Interviewer: A phenylalanine near the end of the target chain stands out in this site, alongside a helical face and a strand open to backbone pairing. The target is a DUF4248 domain-containing protein from Runella, and the binder is a nanobody, numbered sequentially rather than by an antibody scheme.

The target sequence is: MITDEKFVIKSYGKSELAALYGWHMKTLKRKMLYYGLEWPSDNVFTPKQVAQIVEKLGIPFSLFED

The starting nanobody is: QVQLQESGGGLVQAGGSLRLSCAASGRTFSILLMGWYRQAPGKERELVATITLHGETKYADSVRGRFTIARDNAKNTVYLQMNSLNPEDTAVYYCNAKALDLESLTIYSYWGQGTQVTVSS

Modelled complex:
């Protein structure tokens, strides 16, 4: 019945993305560094940076969950 | 461009067990989340269980303690072990996968065709 759904990845602020995971920003940074991702100097992640984070850390539950 | 193939459904007596499998194949996308949903006649499709790339699980209250979801990332396969089945578990069970495409920066959600589980009293 249901066919394909999609979510086009957008920019998120550092604190904003951490909150989607249920984390403080310091926790997000620690996990990103653990997986070899750079912590950028800007306060906002580009869509490509968000996609790389999601690839390594997984989909935040609150992004797709009811 | 991810294909999901479910297997393991069938007819089982109440109190019995079944194990569902769902293998993902196709384009080389990162499959980040896999899970099972079910739909009984006249009811809306409902979440049964999901499992993340890192093994975090979530279960519907109605199946907690009876069903176990597991994932083999090397095979892109998810399993649902269903124990202590009762007639209320009768439904079509659908596999779902969420995959990341880094070229389009898009997360896609794919569905299998479903496998029937029938629990007789």
């Amino acid at each position: 019945m249901i066919t394909d759904e999609k979510f086009v990845i957008k920019s998120y602020g550092k604190s904003e993305l951490a909150a989607l995971y249920g984390w403080h920003m310091k926790t997000l940074k620690r996990k990103m560094l653990y997986y070899g991702l750079e912590w950028p100097s800007d306060n906002v992640f580009t869509p490509k940076q968000v996609a790389q984070i999601v690839e390594k850390l997984g989909i935040p539950f609150s992004l797709f969950e009811d | 461009q991810v294909q999901l193939q479910e297997s393991g459904g069938g007819l089982v007596q109440a109190g019995g067990s079944l194990r569902l499998s769902c293998a993902a194949s196709g384009r080389t996308f990162s499959i980040l989340l896999m899970g099972w949903y079910r739909q009984a006649p006249g009811k809306e499709r409902e979440l049964v269980a999901t499992i993340t790339l890192h093994g975090e699980t979530k279960y519907a209250d109605s199946v907690r303690g009876r069903f176990t979801i597991a994932r083999d990332n090397a095979k892109n396969t998810v399993y649902l072990q269903m124990n202590s089945l009762n007639p209320e578990d009768t439904a079509v069970y659908y596999c779902n996968a969420k995959a990341l495409d880094l070229e389009s920066l898009t997360i896609y959600s794919y569905w299998g065709q479903g496998t029937q589980v029938t629990v007789s009293s």

How do they meet?

Designer: The binder's CDR3 loop runs along that strand, with Leu105, Ile107 and Ser109 making backbone hydrogen bonds to target Ile9, Phe7 and Glu5. Binder Lys98 and Ile107 meet the phenylalanine, Phe64, while CDR1 and CDR2 lie around target Val54 to Ile59. All structures and binding outcomes here are computed, not measured.

Interviewer: The first candidate is Leu33→Asp in CDR1, where leucine grazes target Ile59. What is the expected outcome?

Designer: Likely improved binding, so Asp33 is carried forward. It too only grazes Ile59, while contact with target Val54 passes from binder Leu32 to Leu100. The contacts don't explain the gain.

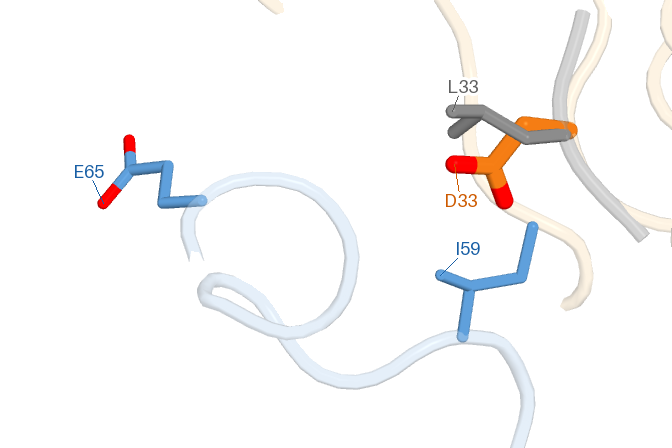
Leu33→Asp beside target Ile59 and Glu65, with the old side chain gray, the new one orange and target residues blue. Throughout, dashed lines are the polar contacts of just the one model drawn; the description keeps to bonds found in a majority of the models.

Interviewer: In CDR3, Leu100 rests against target Ala51, Val54 and Glu55. How does Leu100→Arg look?

Designer: Very poor; predicted binding deteriorates sharply. Arginine meets target Ile9 instead, the binder shifts, and its Ser30 and His54 lose hydrogen bonds to target Glu55 and Lys56. A long, charged side chain probably fits this largely nonpolar patch badly.

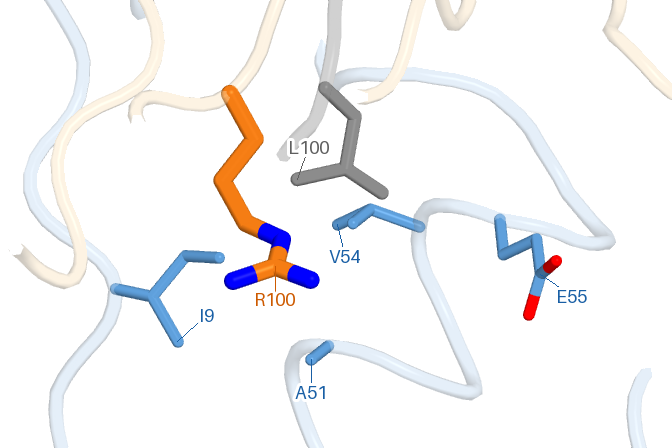
Leu100→Arg with target Ile9, Ala51, Val54 and Glu55.

Interviewer: How would you classify Asp33→Val, Leu102→Met and Ile107→Trp together? Asp33 skims target Ile59, Leu102 touches Ala51 and Glu55, and Ile107 nestles among Ile9, Ile59 and Phe64.

Designer: Strongly affinity-reducing in the prediction, with no reliable placement of the binder. Tryptophan may overfill the isoleucine's space, but its effect isn't isolated.

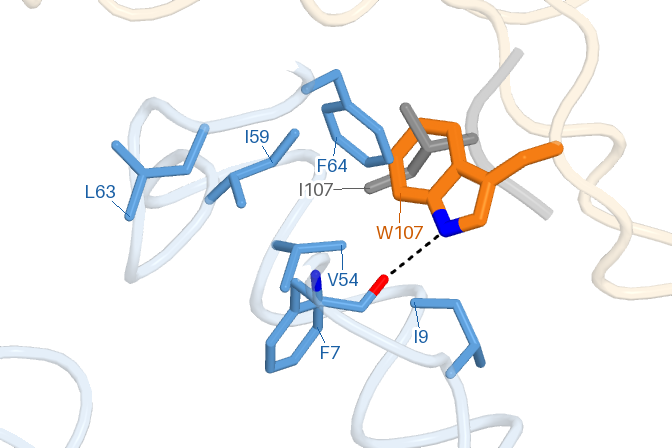
Ile107→Trp with target Phe7, Ile9, Ile59 and Phe64.

Interviewer: Sum up Leu53→Gly in CDR2, where leucine brushes target Glu55, Lys56 and Gly58.

Designer: Greatly reduced predicted binding. Glycine keeps no lasting contact, while binder Leu32 gains target Val54 and Glu55, and Leu100 loses Val54. Since the leucine touches so little, added loop flexibility may be the cost.

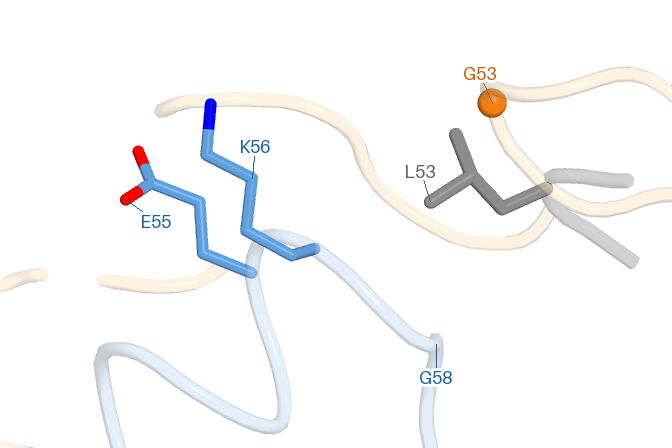
Leu53→Gly with target Glu55, Lys56 and Gly58.

Interviewer: Next come Leu53→Asn, Leu100→Phe and Ser109→Pro, changing that same light contact, the leucine against target Ala51, Val54 and Glu55, and the serine paired with target Glu5. What is expected?

Designer: Likely severe impairment relative to the best design so far. No dependable complex emerges. Proline lacks the backbone hydrogen used in strand pairing and phenylalanine may crowd the helix, though any of these changes could contribute.

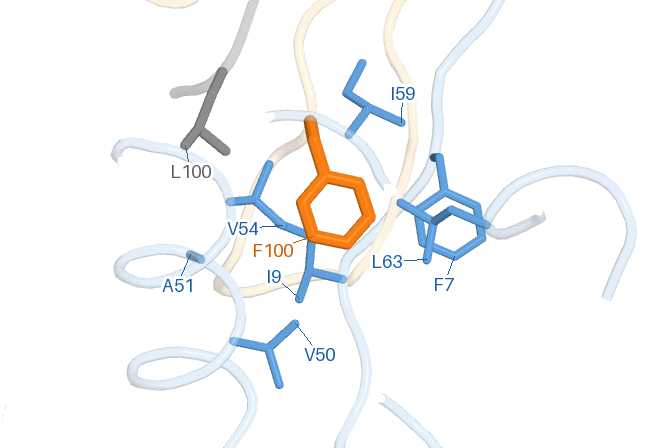
Leu100→Phe laid onto the earlier design's pose, near target Ile9, Ala51, Val54 and Ile59.

Interviewer: Binder Leu105 pairs with target Ile9 and leans on Pro47 and Lys48. How does Leu105→Gly look?

Designer: Very poor for modelled binding, and the binder's position becomes uncertain. Glycine can still form backbone bonds, so the leucine side chain probably helps hold this stretch in place.

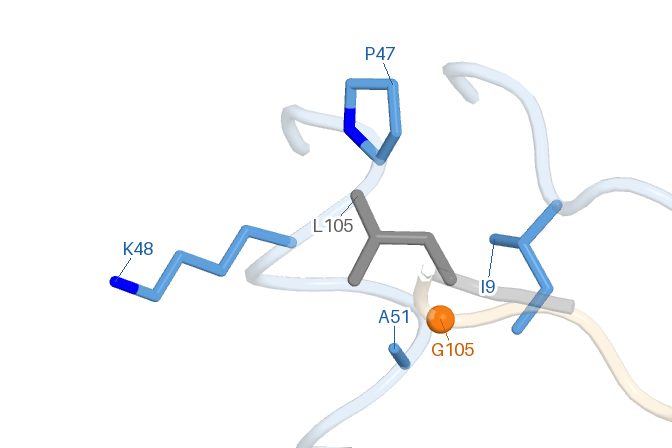
Leu105→Gly laid onto the earlier design's pose, near target Ile9, Pro47, Lys48 and Ala51.

Interviewer: In CDR1, Ser30 hydrogen-bonds to target Glu55. Which way does Ser30→Tyr move affinity?

Designer: It is predicted to reduce it. Tyrosine keeps the bond and adds packing against Glu55, but binder Leu100 loses target Val54. The ring may disturb neighbouring packing.

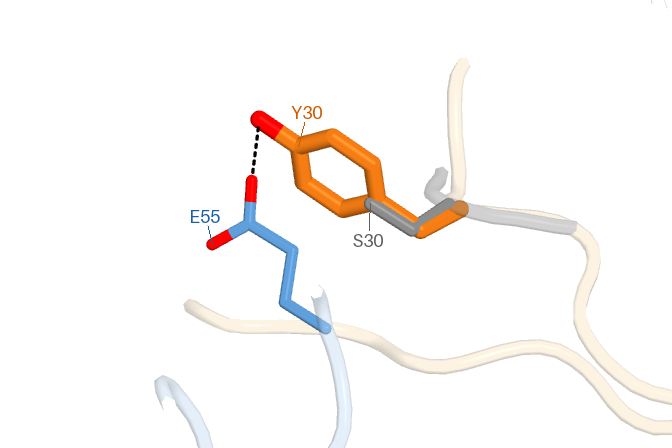
Ser30→Tyr with target Glu55.

Interviewer: What is the consequence of Ser30→Leu, Leu105→Gly and Ile107→Leu? The serine bonds to target Glu55, and the others pair with Ile9 and Phe7.

Designer: Much weaker expected binding, without a trustworthy bound arrangement. Gly105 does that by itself, so this says little about either new leucine.

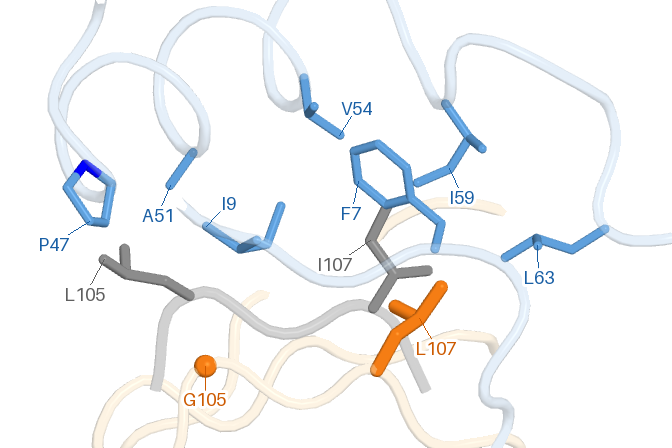
Ile107→Leu and Leu105→Gly with target Phe7, Ile9, Pro47 and Ile59.

Interviewer: Binder Tyr110 has no consistent target contact. How does Tyr110→Met compare with the best design so far?

Designer: Likely comparable, and tyrosine stays. Methionine finds no stable partner either, but the binder shifts. Its Asp33 and Tyr37 gain target Phe64, while its Leu105 and Thr106 lose contacts with the strand. Those gains and losses may cancel.

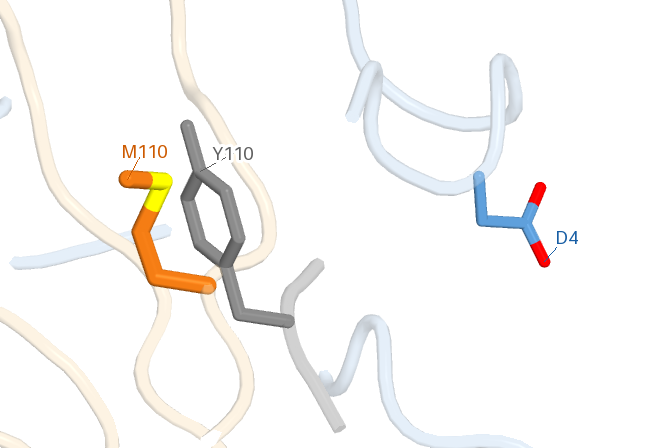
Tyr110→Met with target Asp4.

Interviewer: Binder Leu102 lies against target Ala51 and Glu55. How does Leu102→Lys look?

Designer: Unremarkable, with predicted binding about unchanged, so leucine stays. Lysine forms a salt bridge with Glu55 but leaves Ala51, and binder Leu100 loses target Val54. The charge pairing may only repay the lost packing.

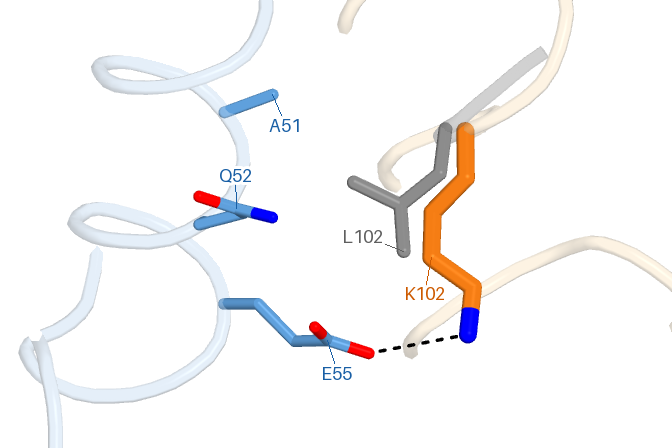
Leu102→Lys with target Ala51, Gln52 and Glu55.

Interviewer: Binder Ser109 pairs with and rests against target Glu5. How would you classify Ser109→Phe?

Designer: Affinity-enhancing in the prediction, so Phe109 joins Asp33 in the best design so far. It preserves the Glu5 contacts and reaches target Phe64. Adding aromatic packing while keeping the backbone pairing plausibly helps in this pose.

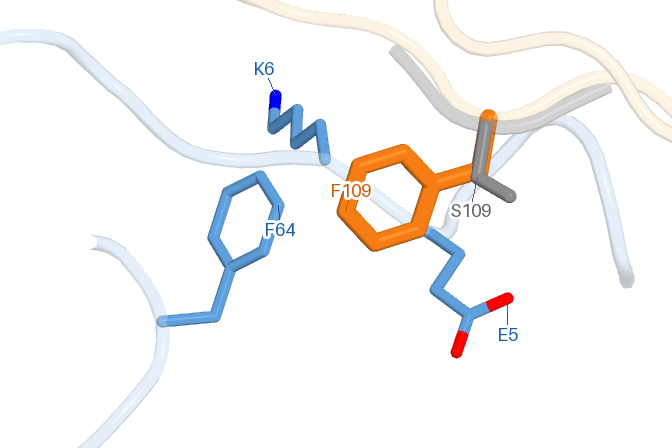
Ser109→Phe with target Glu5, Lys6 and Phe64.

Interviewer: In CDR1, Leu32 touches target Ile59. Sum up Leu32→Tyr.

Designer: Sharply reduced modelled binding. Tyrosine meets target Glu55 instead, binder Ser30 loses its bond to that glutamate, and His54 leaves target Leu57. The larger ring may not fit the leucine's place.

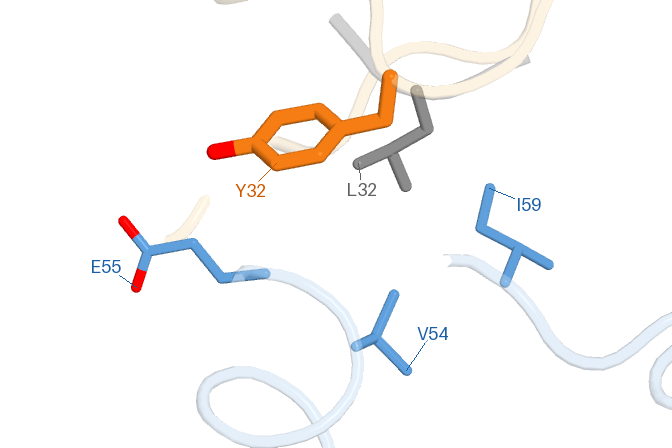
Leu32→Tyr with target Val54, Glu55 and Ile59.

Interviewer: What is expected from Leu102→Arg, Tyr108→Gln and Phe109→Tyr? On the target, the leucine touches Ala51 and Glu55, the tyrosine Lys6, and the phenylalanine Glu5 and Phe64.

Designer: Binding is likely much impaired. Arg102 makes a salt bridge to Glu55, but Gln108 loses contact, and Tyr109 trades its partners for Lys6. The binder shifts, and its Leu105 unpairs from target Ile9. Frayed strand pairing may outweigh the bridge, with no single change clearly responsible.

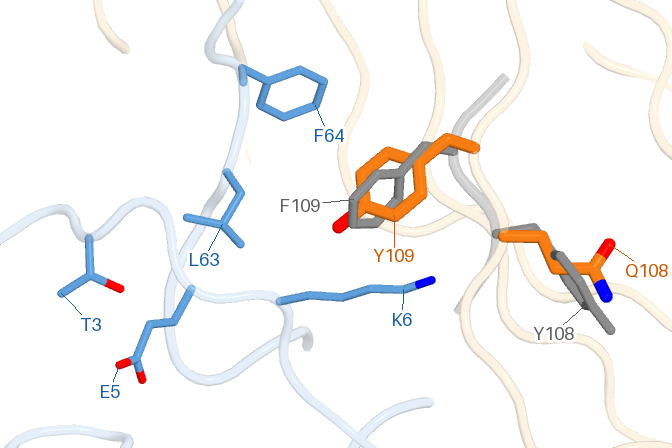
Phe109→Tyr and Tyr108→Gln with target Glu5, Lys6 and Phe64.

Interviewer: How do Ser30→Asn, Ile107→Glu and Phe109→Ile look? Ser30 bonds to target Glu55, while the others pair with the strand and touch target Phe64.

Designer: Very poor; computed binding falls steeply, and no convincing pose appears. Burying glutamate among nonpolar residues is a plausible cause, although the accompanying changes may matter too.

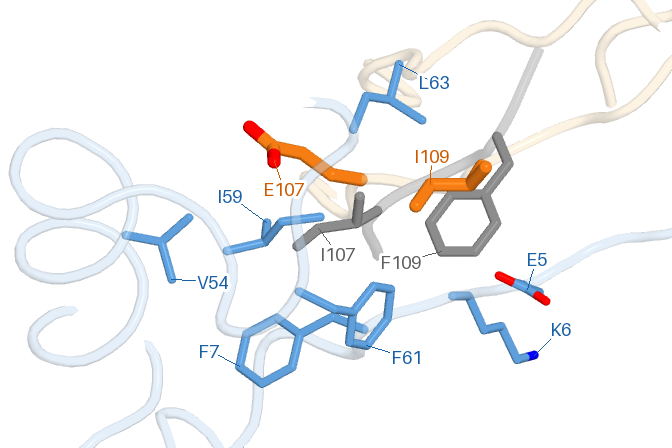
Ile107→Glu and Phe109→Ile with target Glu5, Phe7, Val54 and Ile59.

Interviewer: Classify Leu100→Tyr, Phe109→Tyr and Tyr110→Phe. Leu100 meets target Ala51, Val54 and Glu55, Phe109 meets Glu5 and Phe64, and Tyr110 now touches Thr3.

Designer: Strongly affinity-reducing, as modelled, with the complex left unresolved. Tyrosine may be too bulky at position 100, consistent with the arginine and phenylalanine candidates, but the effects can't be separated.

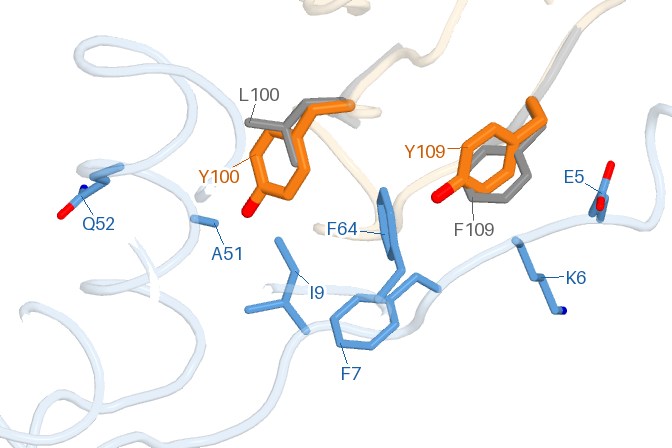
Phe109→Tyr and Leu100→Tyr laid onto the earlier design's pose, near target Glu5, Ile9, Ala51 and Phe64.

Interviewer: Leu105→Val, Ile107→His and Phe109→Arg change the residues paired with target Ile9, Phe7 and Glu5. What is the consequence?

Designer: Greatly reduced predicted binding, with no settled docking. Shortening one nonpolar side chain and making the others polar probably removes packing that supports the pairing.

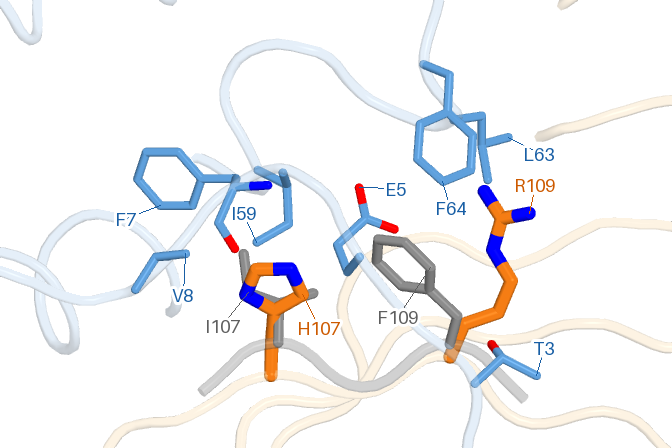
Ile107→His and Phe109→Arg with target Glu5, Phe7, Ile59 and Phe64.

Interviewer: How does Leu32→Ile, at the CDR1 contact with target Ile59, compare with the best design so far?

Designer: Likely impaired. Isoleucine keeps Ile59 and adds target Gly58, so the contacts don't account for the predicted loss.

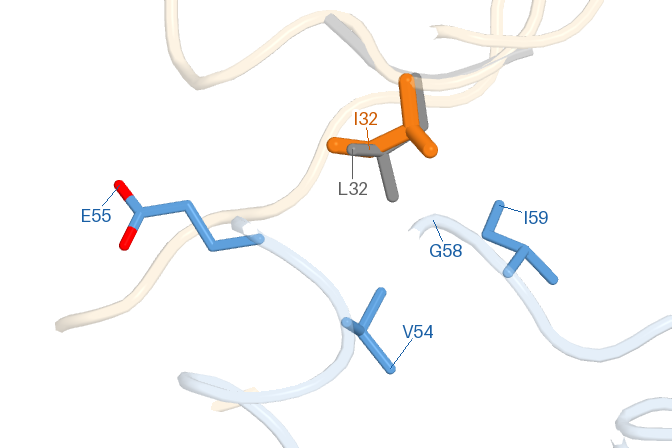
Leu32→Ile with target Val54, Glu55, Gly58 and Ile59.

Interviewer: How do Leu53→Lys, Thr106→Ile and Phe109→Ser look? Leu53 brushes target Glu55, Lys56 and Gly58, Thr106 lies on Lys6 and Val8, and Phe109 meets Glu5 and Phe64.

Designer: Promising: predicted binding improves, and all three are carried forward. Lys53 skims target Val54, Glu55 and Gly58, while Ile106 and Ser109 keep their predecessors' partners, including Phe64. The binder shifts, so its Asp33 bonds to the backbone of target Ile59 and, with framework Tyr37, meets target Phe61. Binder Ser30, Leu32 and His54 lose target Glu55, Ile59 and Leu57, respectively. Lysine may suit the nearby glutamate, and isoleucine the nonpolar Val8, but no change earns the credit alone.

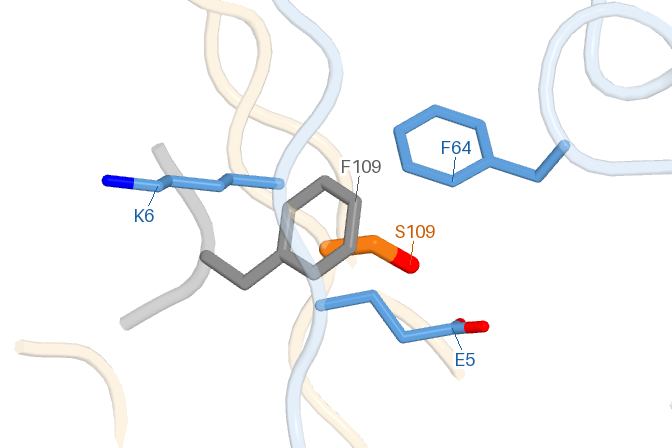
Phe109→Ser with target Glu5, Lys6 and Phe64.

Interviewer: Classify Thr52→Pro, Leu105→Val and Ile107→Tyr. Thr52 in CDR2 touches target Gly58. Besides their strand pairing, Leu105 meets target Pro47 and Lys48, and Ile107 meets Ile9, Ile59 and Phe64.

Designer: Predicted to be strongly affinity-reducing. Pro52 keeps Gly58, and Val105 keeps its packing but unpairs from Ile9. Tyr107 stays paired, gaining packing with target Phe7 and Val54 while losing Phe64. The binder shifts, and its Asp33 and Tyr37 leave target Phe61. Together, the new shapes may pull the interface out of alignment.

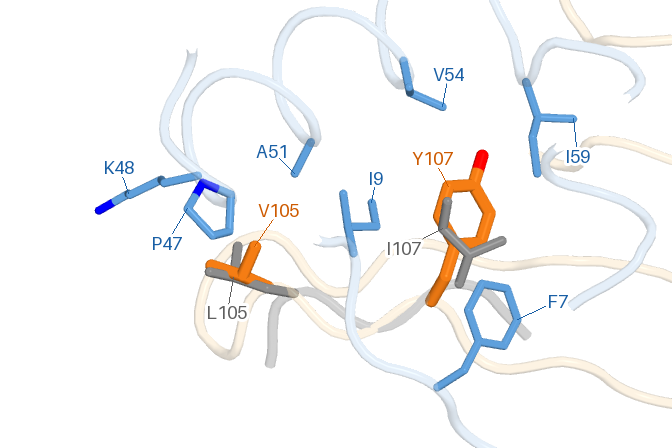
Ile107→Tyr and Leu105→Val with target Phe7, Ile9, Pro47, Lys48, Val54 and Ile59.

Interviewer: Which design comes out best overall?

Designer: The one carrying Leu33→Asp, Leu53→Lys and Thr106→Ile, with position 109 back at serine. Its predicted binding is far better than the starting nanobody's, and its interface is modelled with confidence.

Its sequence is: QVQLQESGGGLVQAGGSLRLSCAASGRTFSILDMGWYRQAPGKERELVATITKHGETKYADSVRGRFTIARDNAKNTVYLQMNSLNPEDTAVYYCNAKALDLESLIIYSYWGQGTQVTVSS

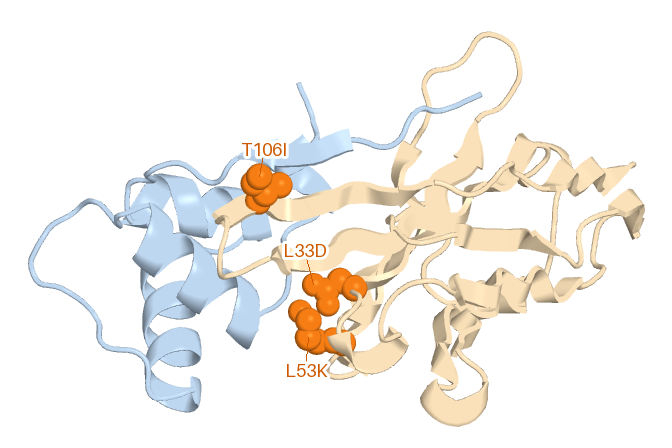
The final complex, with the target pale blue, the binder pale orange and side chains that differ from the start as orange spheres.

Interviewer: What does this target want from a binder?

Designer: The predictions favor a CDR3 whose positions 105, 107 and 109 pair with the target strand, supported by nonpolar side chains of fitting size. That means Leu105 against target Pro47 and Lys48, Ile107 among target Ile9, Ile59 and Phe64, and Leu100 against target Ala51 and Glu55. The case for Ile107 is less direct, because its replacements always come with other changes.

There is more latitude at binder position 102, which accepts leucine or lysine, and at 106, with threonine or isoleucine. Position 109 can be serine or phenylalanine, depending on the surrounding design. Beyond CDR3, the favored pose has binder Asp33 bonding to the backbone of target Ile59, with binder Tyr37, Leu47 and Thr50 gathered around target Phe61.

The predictions disfavor glycine at binder positions 53 and 105, arginine at 100, tyrosine at 30, and tyrosine or isoleucine at 32. Combinations that put a ring at 100, or a ring or charge at 107, also fare badly. An added salt bridge or contact is not expected to help when it costs strand pairing or the packing around it.